# Tuning a minibinder against a Streptomyces SnoaL-like protein

The target was a SnoaL-like domain-containing protein from Streptomyces, possibly just one domain of it. Its binding site combined a patch of aromatic and aliphatic side chains, a neighbouring Phe-Pro-Gly loop, and several charged residues.

Target sequence: MTPNGFPDLPVRVRTYLDAHTRHDVPTAADCFAPAVVVVDDGRAHRGRDAVRAWLDRTSTEYTYTTTPLTAVPHDDRHWTVTQRLEGDFPGGTVDLAHAFTLDDDGRITELTITPCM

Starting binder, 71 residues: MRVIVKNRKAALRVLKEMAEKIDNGEIDPLDVDLEVYYIDDNGNLRRYAFKRGGSLFLFALRYAIEELESQ

Structure prediction before any mutation:
């Protein structure tokens, strides 16, 4: 049983999501291709160094829980995973869509995170 | 950082200024915390807390702006 409950997820997508939830930055960072781009709510982080810095800075601020909602394969290299966050931030609940793009080796080359309103 | 203002209109201005500074790159939402205290239209003390962290900071900020505008 995977922590996200979606057994068909590409392995590095599952690994990334699980590692991020437990604040395991080295494991999360290893899921990305060298030329990765992460777009977090419209703000871009390019390359492994910037993405690792972004990972370090996003893991600590609010107290919240994460619940997996959906995982949608658009094709074998494009997946959207939506997670519900509930916690002590204004609004209290937000669903975050994670759009993943994978390369031929199964590494994440693009990740876009967008709040679902 | 902590900001204490007189009323809802002043609180809204503070939040919109933060949003503008983030949009123009002057402030990185990954590096800043913000607390805003104000007295609402009913005389009650209110508080918003925005903690650093990409999508959650920005979501919380947008939520609070919409909430204050709707009053």
């Amino acid at each position: 049983m995977t922590p996200n409950g979606f057994p068909d997820l590409p392995v590095r997508v599952r690994t990334y999501l699980d590692a991020h939830t437990r604040h395991d930055v080295p494991t999360a960072a290893d899921c990305f291709a060298p030329a990765v781009v992460v777009v977090d709510d419209g703000r871009a982080h390019r390359g492994r160094d910037a993405v690792r810095a972004w990972l370090d800075r996003t893991s600590t601020e609010y107290t919240y829980t994460t619940t997996p909602l959906t995982a949608v394969p658009h094709d074998d290299r494009h997946w959207t995973v939506t997670q519900r966050l509930e916690g002590d931030f204004p609004g209290g609940t937000v669903d975050l869509a994670h759009a993943f793009t994978l390369d031929d080796d199964g590494r994440i080359t693009e990740l876009t995170i967008t709040p679902c309103m | 950082m902590r900001v204490i203002v007189k009323n809802r209109k002043a609180a809204l201005r503070v939040l919109k200024e933060m949003a503008e500074k983030i949009d123009n790159g002057e402030i990185d939402p990954l590096d800043v915390d913000l607390e805003v205290y104000y007295i609402d239209d009913n005389g009650n003390l209110r508080r918003y807390a925005f903690k650093r962290g990409g999508s959650l900071f920005l979501f919380a900020l947008r939520y609070a702006i919409e909430e204050l505008e709707s009053q």

Every structure and effect reported here rests on computational prediction, not measurement.

The binder laid its second helix across target Asp40, Asp41, Tyr62 and the loop from Phe89 to Gly91. Its third strand ran beside target Tyr62, while binder residues 28 to 31 formed a loop facing target Arg43 and Arg57. Each variant was made from, and compared with, the best design so far, called the working design. Below, residues belong to the binder unless marked as the target's.

## The binder's contact loops

With Leu30Lys and Lys51Ala in place, the target was predicted to be engaged far worse than by the starting design. Leu30 had rested against target Trp54 and Arg57, while Lys51 had lain along target Glu61 and Tyr62, with a backbone hydrogen bond to the latter. The variant could not be placed reliably. A positive charge beside an arginine and a shortened side chain at 51 were both plausible liabilities.

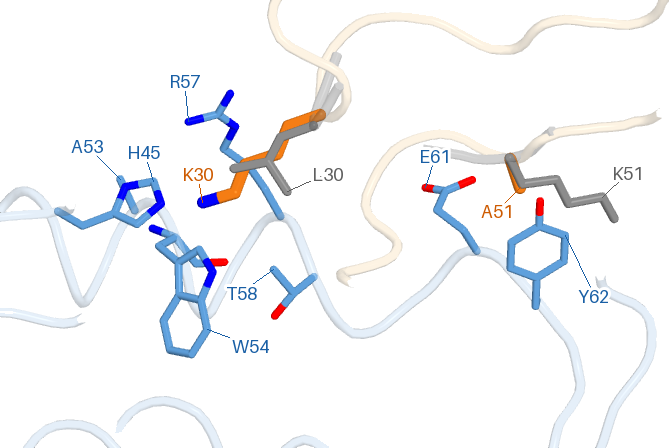
Lys51Ala and Leu30Lys laid onto the earlier pose, with old side chains in gray, new ones in orange, and target residues including Trp54, Arg57, Glu61 and Tyr62 in blue. Each close-up shows one of several predicted models, with close polar atoms joined by dashes; the description keeps to bonds found in a majority of the models.

The Leu30Trp and Asp31Gln variant's engagement with the target likely faded. Asp31 had formed a salt bridge with target Arg57, which neutral glutamine cannot replace, and tryptophan may have been too bulky for leucine's place beside target Trp54. No dependable pose emerged to check either idea, and the starting design stayed.

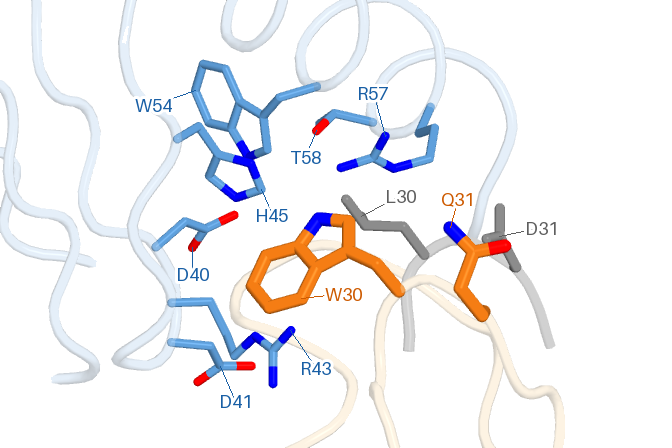
Leu30Trp and Asp31Gln with target Arg43, His45, Trp54 and Arg57.

## The second helix and its neighbours

Ala49Trp, Ala60Ser and Tyr63Trp together produced tighter predicted binding. Ser60 kept alanine's contact with target Pro90 and added a hydrogen bond to that residue's backbone. Trp63 covered target Pro90 and Gly91 as tyrosine had, offering a broader ring to a loop with little side-chain bulk. On the third strand, Trp49 simply retained the backbone hydrogen bond to target Tyr62. None could be credited individually, and all three entered the working design.

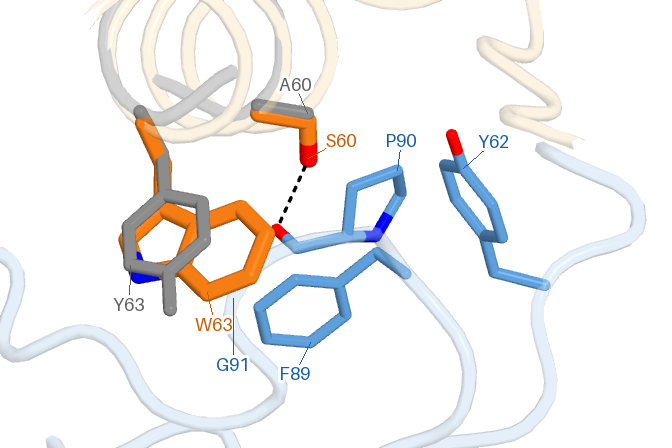
Tyr63Trp and Ala60Ser with target Tyr62, Phe89, Pro90 and Gly91.

With Pro29Asp, Trp49Ile and Phe59Leu, modelled engagement was worse than the working design's. Asp29 turned a packing contact with target Arg43 into a salt bridge, and Ile49 kept the backbone hydrogen bond. Phe59, however, had reached target Phe89, Gly91, Thr93, Val94 and Met117, whereas leucine met only target Pro115. Ser55 and Leu58 also lost their packing against target Leu96 and Asp41, respectively. Losing the ring seemed the likeliest cause, perhaps because it helped seat the whole helix.

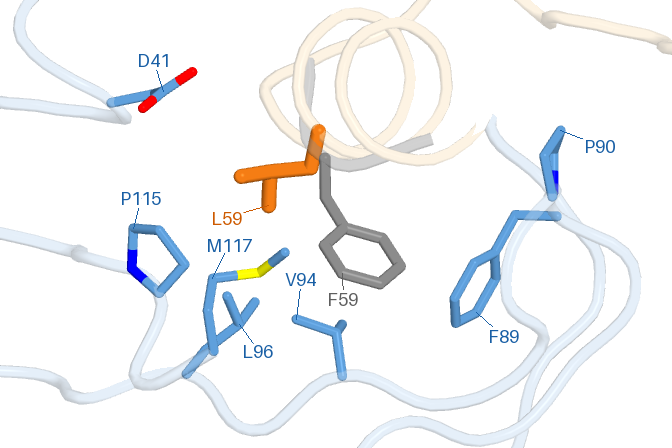
Phe59Leu with target Phe89, Val94, Pro115 and Met117.

For the Pro29Gln, Ser60Ile and Glu66Met variant, engagement likely fell sharply. Pro29 had leaned on target Arg43 and Glu66 had only grazed target Met117, but the new contacts were too uncertain to describe. Isoleucine at 60 was a reasonable suspect, since it removed the hydroxyl bonded to target Pro90 and put a branched side chain where only small ones had sat.

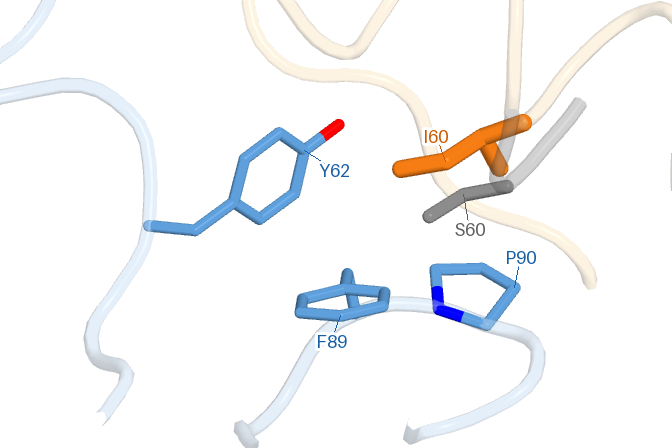
Ser60Ile with target Tyr62, Phe89 and Pro90.

What Leu30Glu and Leu58Phe produced was weaker predicted binding. In the working design, Leu30 lay against target Arg57 and Thr58. Glutamate made a salt bridge to that arginine and a hydrogen bond to target His45, while Phe58 added target Arg43 to leucine's contact with target Asp41. But Asp28 and Asp31 both lost their bridges to target Arg57, and Tyr48 came off target Pro90. The new acid may have displaced its neighbours from a partner they already held.

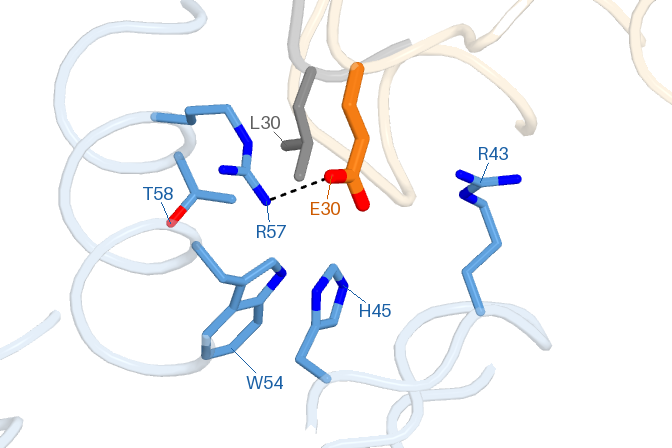
Leu30Glu with target His45, Trp54, Arg57 and Thr58.

With Phe50Leu, Leu58His and Trp63Ile in place, the target was expected to be engaged far less well. Phe50 and Trp63 had both pressed on target Pro90, and Leu58 on target Asp41. Aromatic faces pack well against proline, so removing both rings may have undone the hold on that loop. Without a trustworthy pose, the histidine could not be excused either.

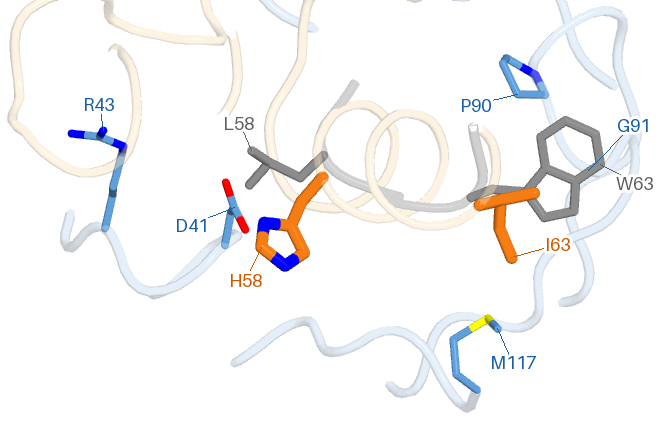
Trp63Ile and Leu58His with target Asp41, Arg43, Pro90 and Gly91.

The Pro29Asp, Phe50Gln and Ser55Asn variant's engagement likely dropped steeply as well. Its position on the target was unresolved. Ser55 had hydrogen-bonded to target Asp40 and nestled against target Leu96, a spot that might not admit asparagine, and Gln50 removed a ring from target Pro90. Asp29, in place of the proline by target Arg43, had now appeared in two losing variants, though never alone.

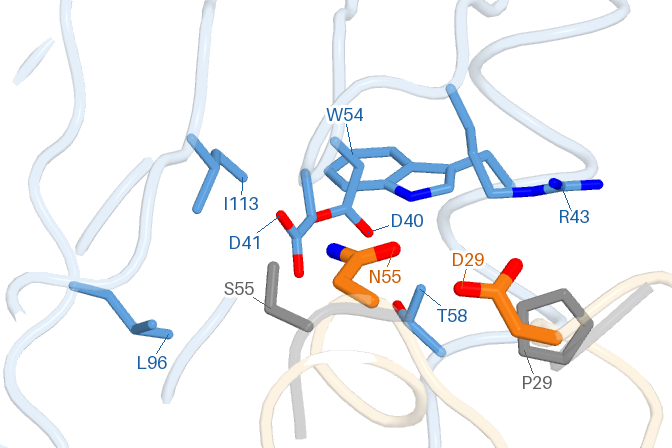
Ser55Asn and Pro29Asp laid onto the earlier pose, with target Asp40, Arg43 and Leu96.

## Charged residues around the site

Arg62Lys left predicted binding essentially unaltered. Arginine had formed a salt bridge with target Asp41, whereas lysine merely brushed target Met117, and Tyr48 lost its contact with target Pro90. Apparently neither interaction contributed much, however persuasive a salt bridge looks in a structure. The working design kept Arg62.

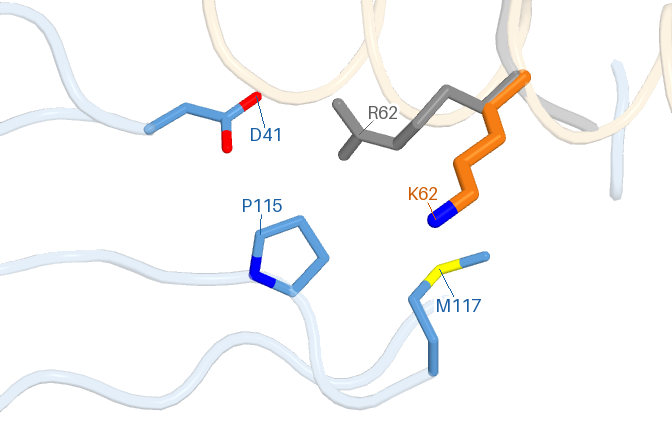
Arg62Lys with target Asp41, Pro115 and Met117.

With Arg52Ser, the target was predicted to be engaged about as well as by the working design. This loop arginine had only skimmed target Thr60, and serine made similarly faint contact with target Arg57. The side chain seemed to matter little, and the mutation was not carried forward.

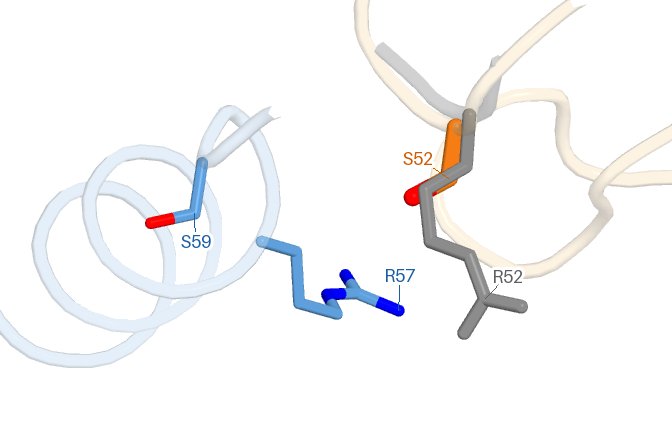
Arg52Ser with target Arg57 and Ser59.

Engagement by the Leu30Arg and Asp31Gln variant likely weakened. Arg30 left leucine's place against target Arg57 and Thr58 to lie on target His45 and hydrogen-bond to the backbone of target Ala44. Gln31 found no lasting partner, and the bridges from both 28 and 31 to target Arg57 disappeared. As with Glu30, new contacts apparently failed to make up for losing that pair.

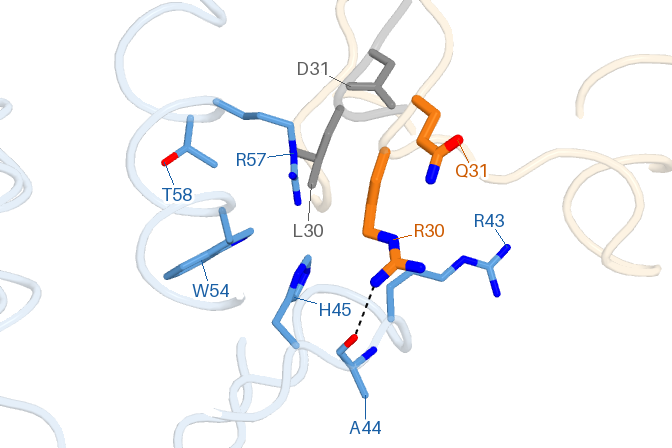
Leu30Arg and Asp31Gln with target Ala44, His45, Arg57 and Thr58.

## Where the third strand meets the second helix

What Lys51Tyr and Leu56Ile produced was tighter computed binding, and both joined the working design. Tyr51 preserved the packing on target Glu61 and Tyr62 and the backbone hydrogen bond to the latter, while giving up lysine's salt bridge to the glutamate. Ile56 occupied the same hydrophobic patch as leucine, made of target Tyr62, Tyr64, Leu85 and Phe89. The contacts alone did not explain the gain.

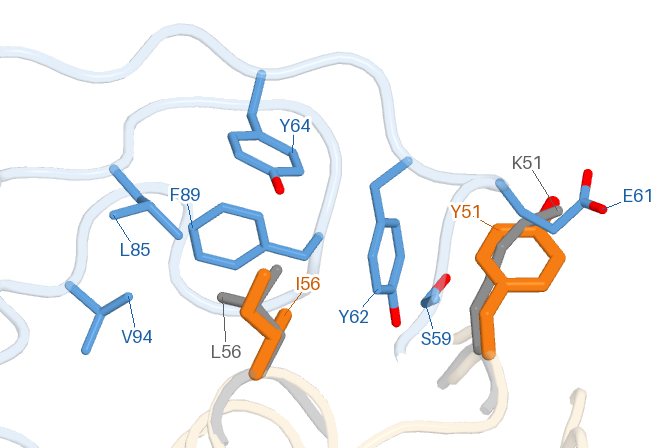
Leu56Ile and Lys51Tyr with target Glu61, Tyr62, Tyr64, Leu85 and Phe89.

With the reversion Tyr51Lys in place, predicted engagement was worse than the working design's, so tyrosine stayed. Because Ile56 was unchanged, this isolated a benefit from Tyr51, although it left the value of Ile56 unsettled. Lysine and tyrosine both contacted target Glu61 and Tyr62 and made the same backbone bond. Possibly a rigid ring covered that surface better than a flexible chain.

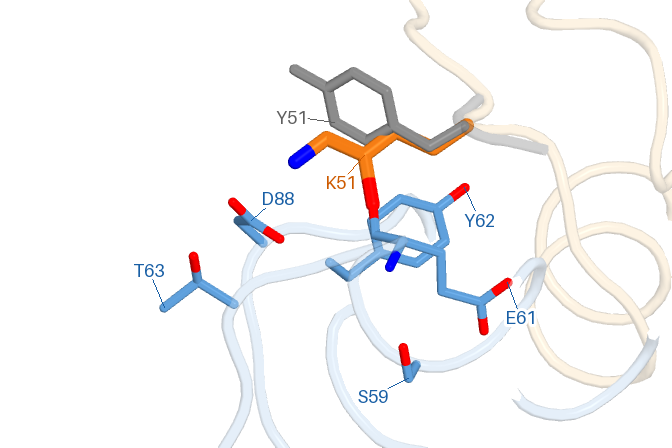
Tyr51Lys with target Ser59, Glu61, Tyr62 and Thr63.

The Phe50Leu, Leu58Arg and Phe59Ser variant's engagement likely faded a great deal. Leu50 still touched target Pro90, and Arg58 gained a salt bridge to target Asp41 as Arg62 lost its own. The largest change was at 59, where serine kept only target Val94 from phenylalanine's broad footprint. Together with the Phe59Leu variant, this suggested a need for a large ring there, though neither mutation was tested alone.

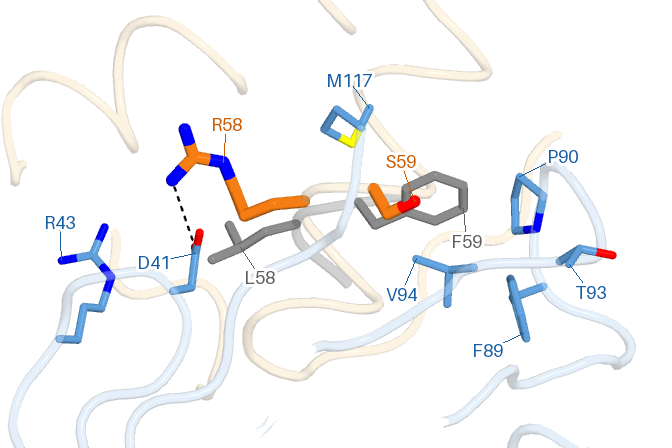
Phe59Ser and Leu58Arg with target Asp41, Phe89, Thr93, Val94 and Met117.

Phe50Val and Ser55Ala gave much weaker predicted binding. Valine hardly reached target Pro90, on which phenylalanine had rested, and neighbouring Trp49 lost its backbone bond to target Tyr62. Ala55 stayed against target Leu96 but lacked the hydroxyl for target Asp40. Either mutation, or both, could have been responsible.

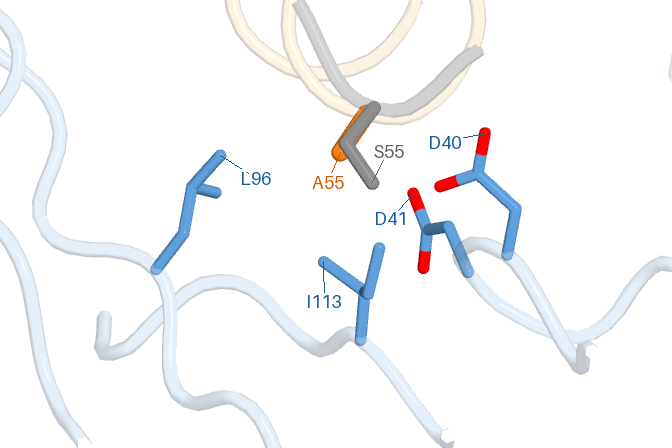
Ser55Ala with target Asp40, Asp41, Leu96 and Ile113.

With Trp49Val alone, the target was predicted to be engaged far better than by the working design, and the mutation was kept. Valine lost the backbone hydrogen bond to target Tyr62 and made only glancing contact with that residue and target Pro90, while Arg52 newly settled against target Ser59. These changes did not readily explain so large a gain. Valine's preference for strands may have helped the segment sit well. Isoleucine shares that preference, but any benefit in its earlier variant could have been masked by the accompanying mutations.

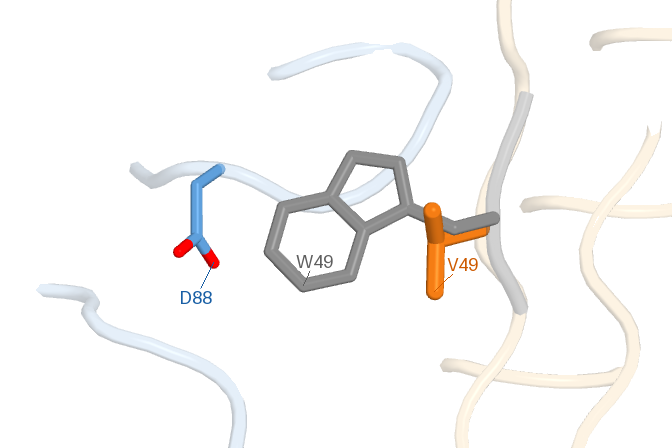
Trp49Val with target Asp88.

## The interface as a whole

That last variant was the best overall, with a confidently modelled interface and far better predicted binding than the start. It carried Ala49Val, Lys51Tyr, Leu56Ile, Ala60Ser and Tyr63Trp.

Final sequence: MRVIVKNRKAALRVLKEMAEKIDNGEIDPLDVDLEVYYIDDNGNLRRYVFYRGGSIFLFSLRWAIEELESQ

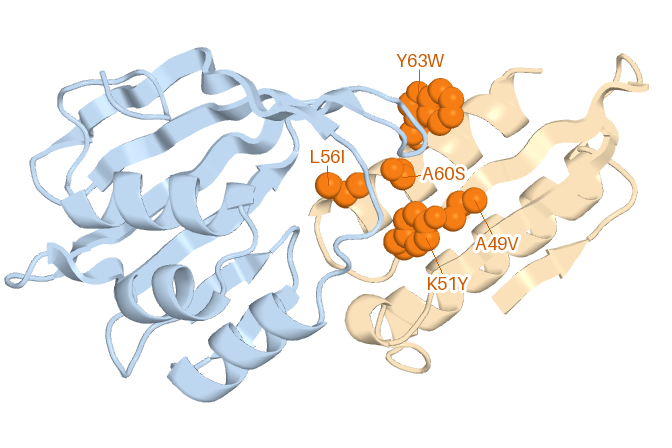
The whole final complex, with the target in pale blue, the binder in pale orange, and side chains that differ from the start as orange spheres.

The predictions favored a hydrophobic centre rich in aromatic rings: Phe59 spanning target Phe89, Val94 and Met117, an aliphatic residue at 56 against target Tyr62, Tyr64 and Leu85, and Phe50 and Trp63 on target Pro90. Beside these, they favored small hydrogen-bonding side chains, with Ser55 at target Asp40 and Ser60 at the backbone of target Pro90. In the binder's loop, they preferred Leu30 with Asp28 and Asp31 paired to target Arg57. The clearest individual preferences were valine over tryptophan at 49 and tyrosine over lysine at 51, while 52 and 62 each tolerated the one substitution tried.

The things to avoid were inferred from combined mutations and so were less certain. The predictions went against designs that removed the rings at 50, 59 or 63, enlarged either serine, dropped the hydroxyl at 55, put charge or bulk at 30, or traded away the aspartate pair's hold on target Arg57.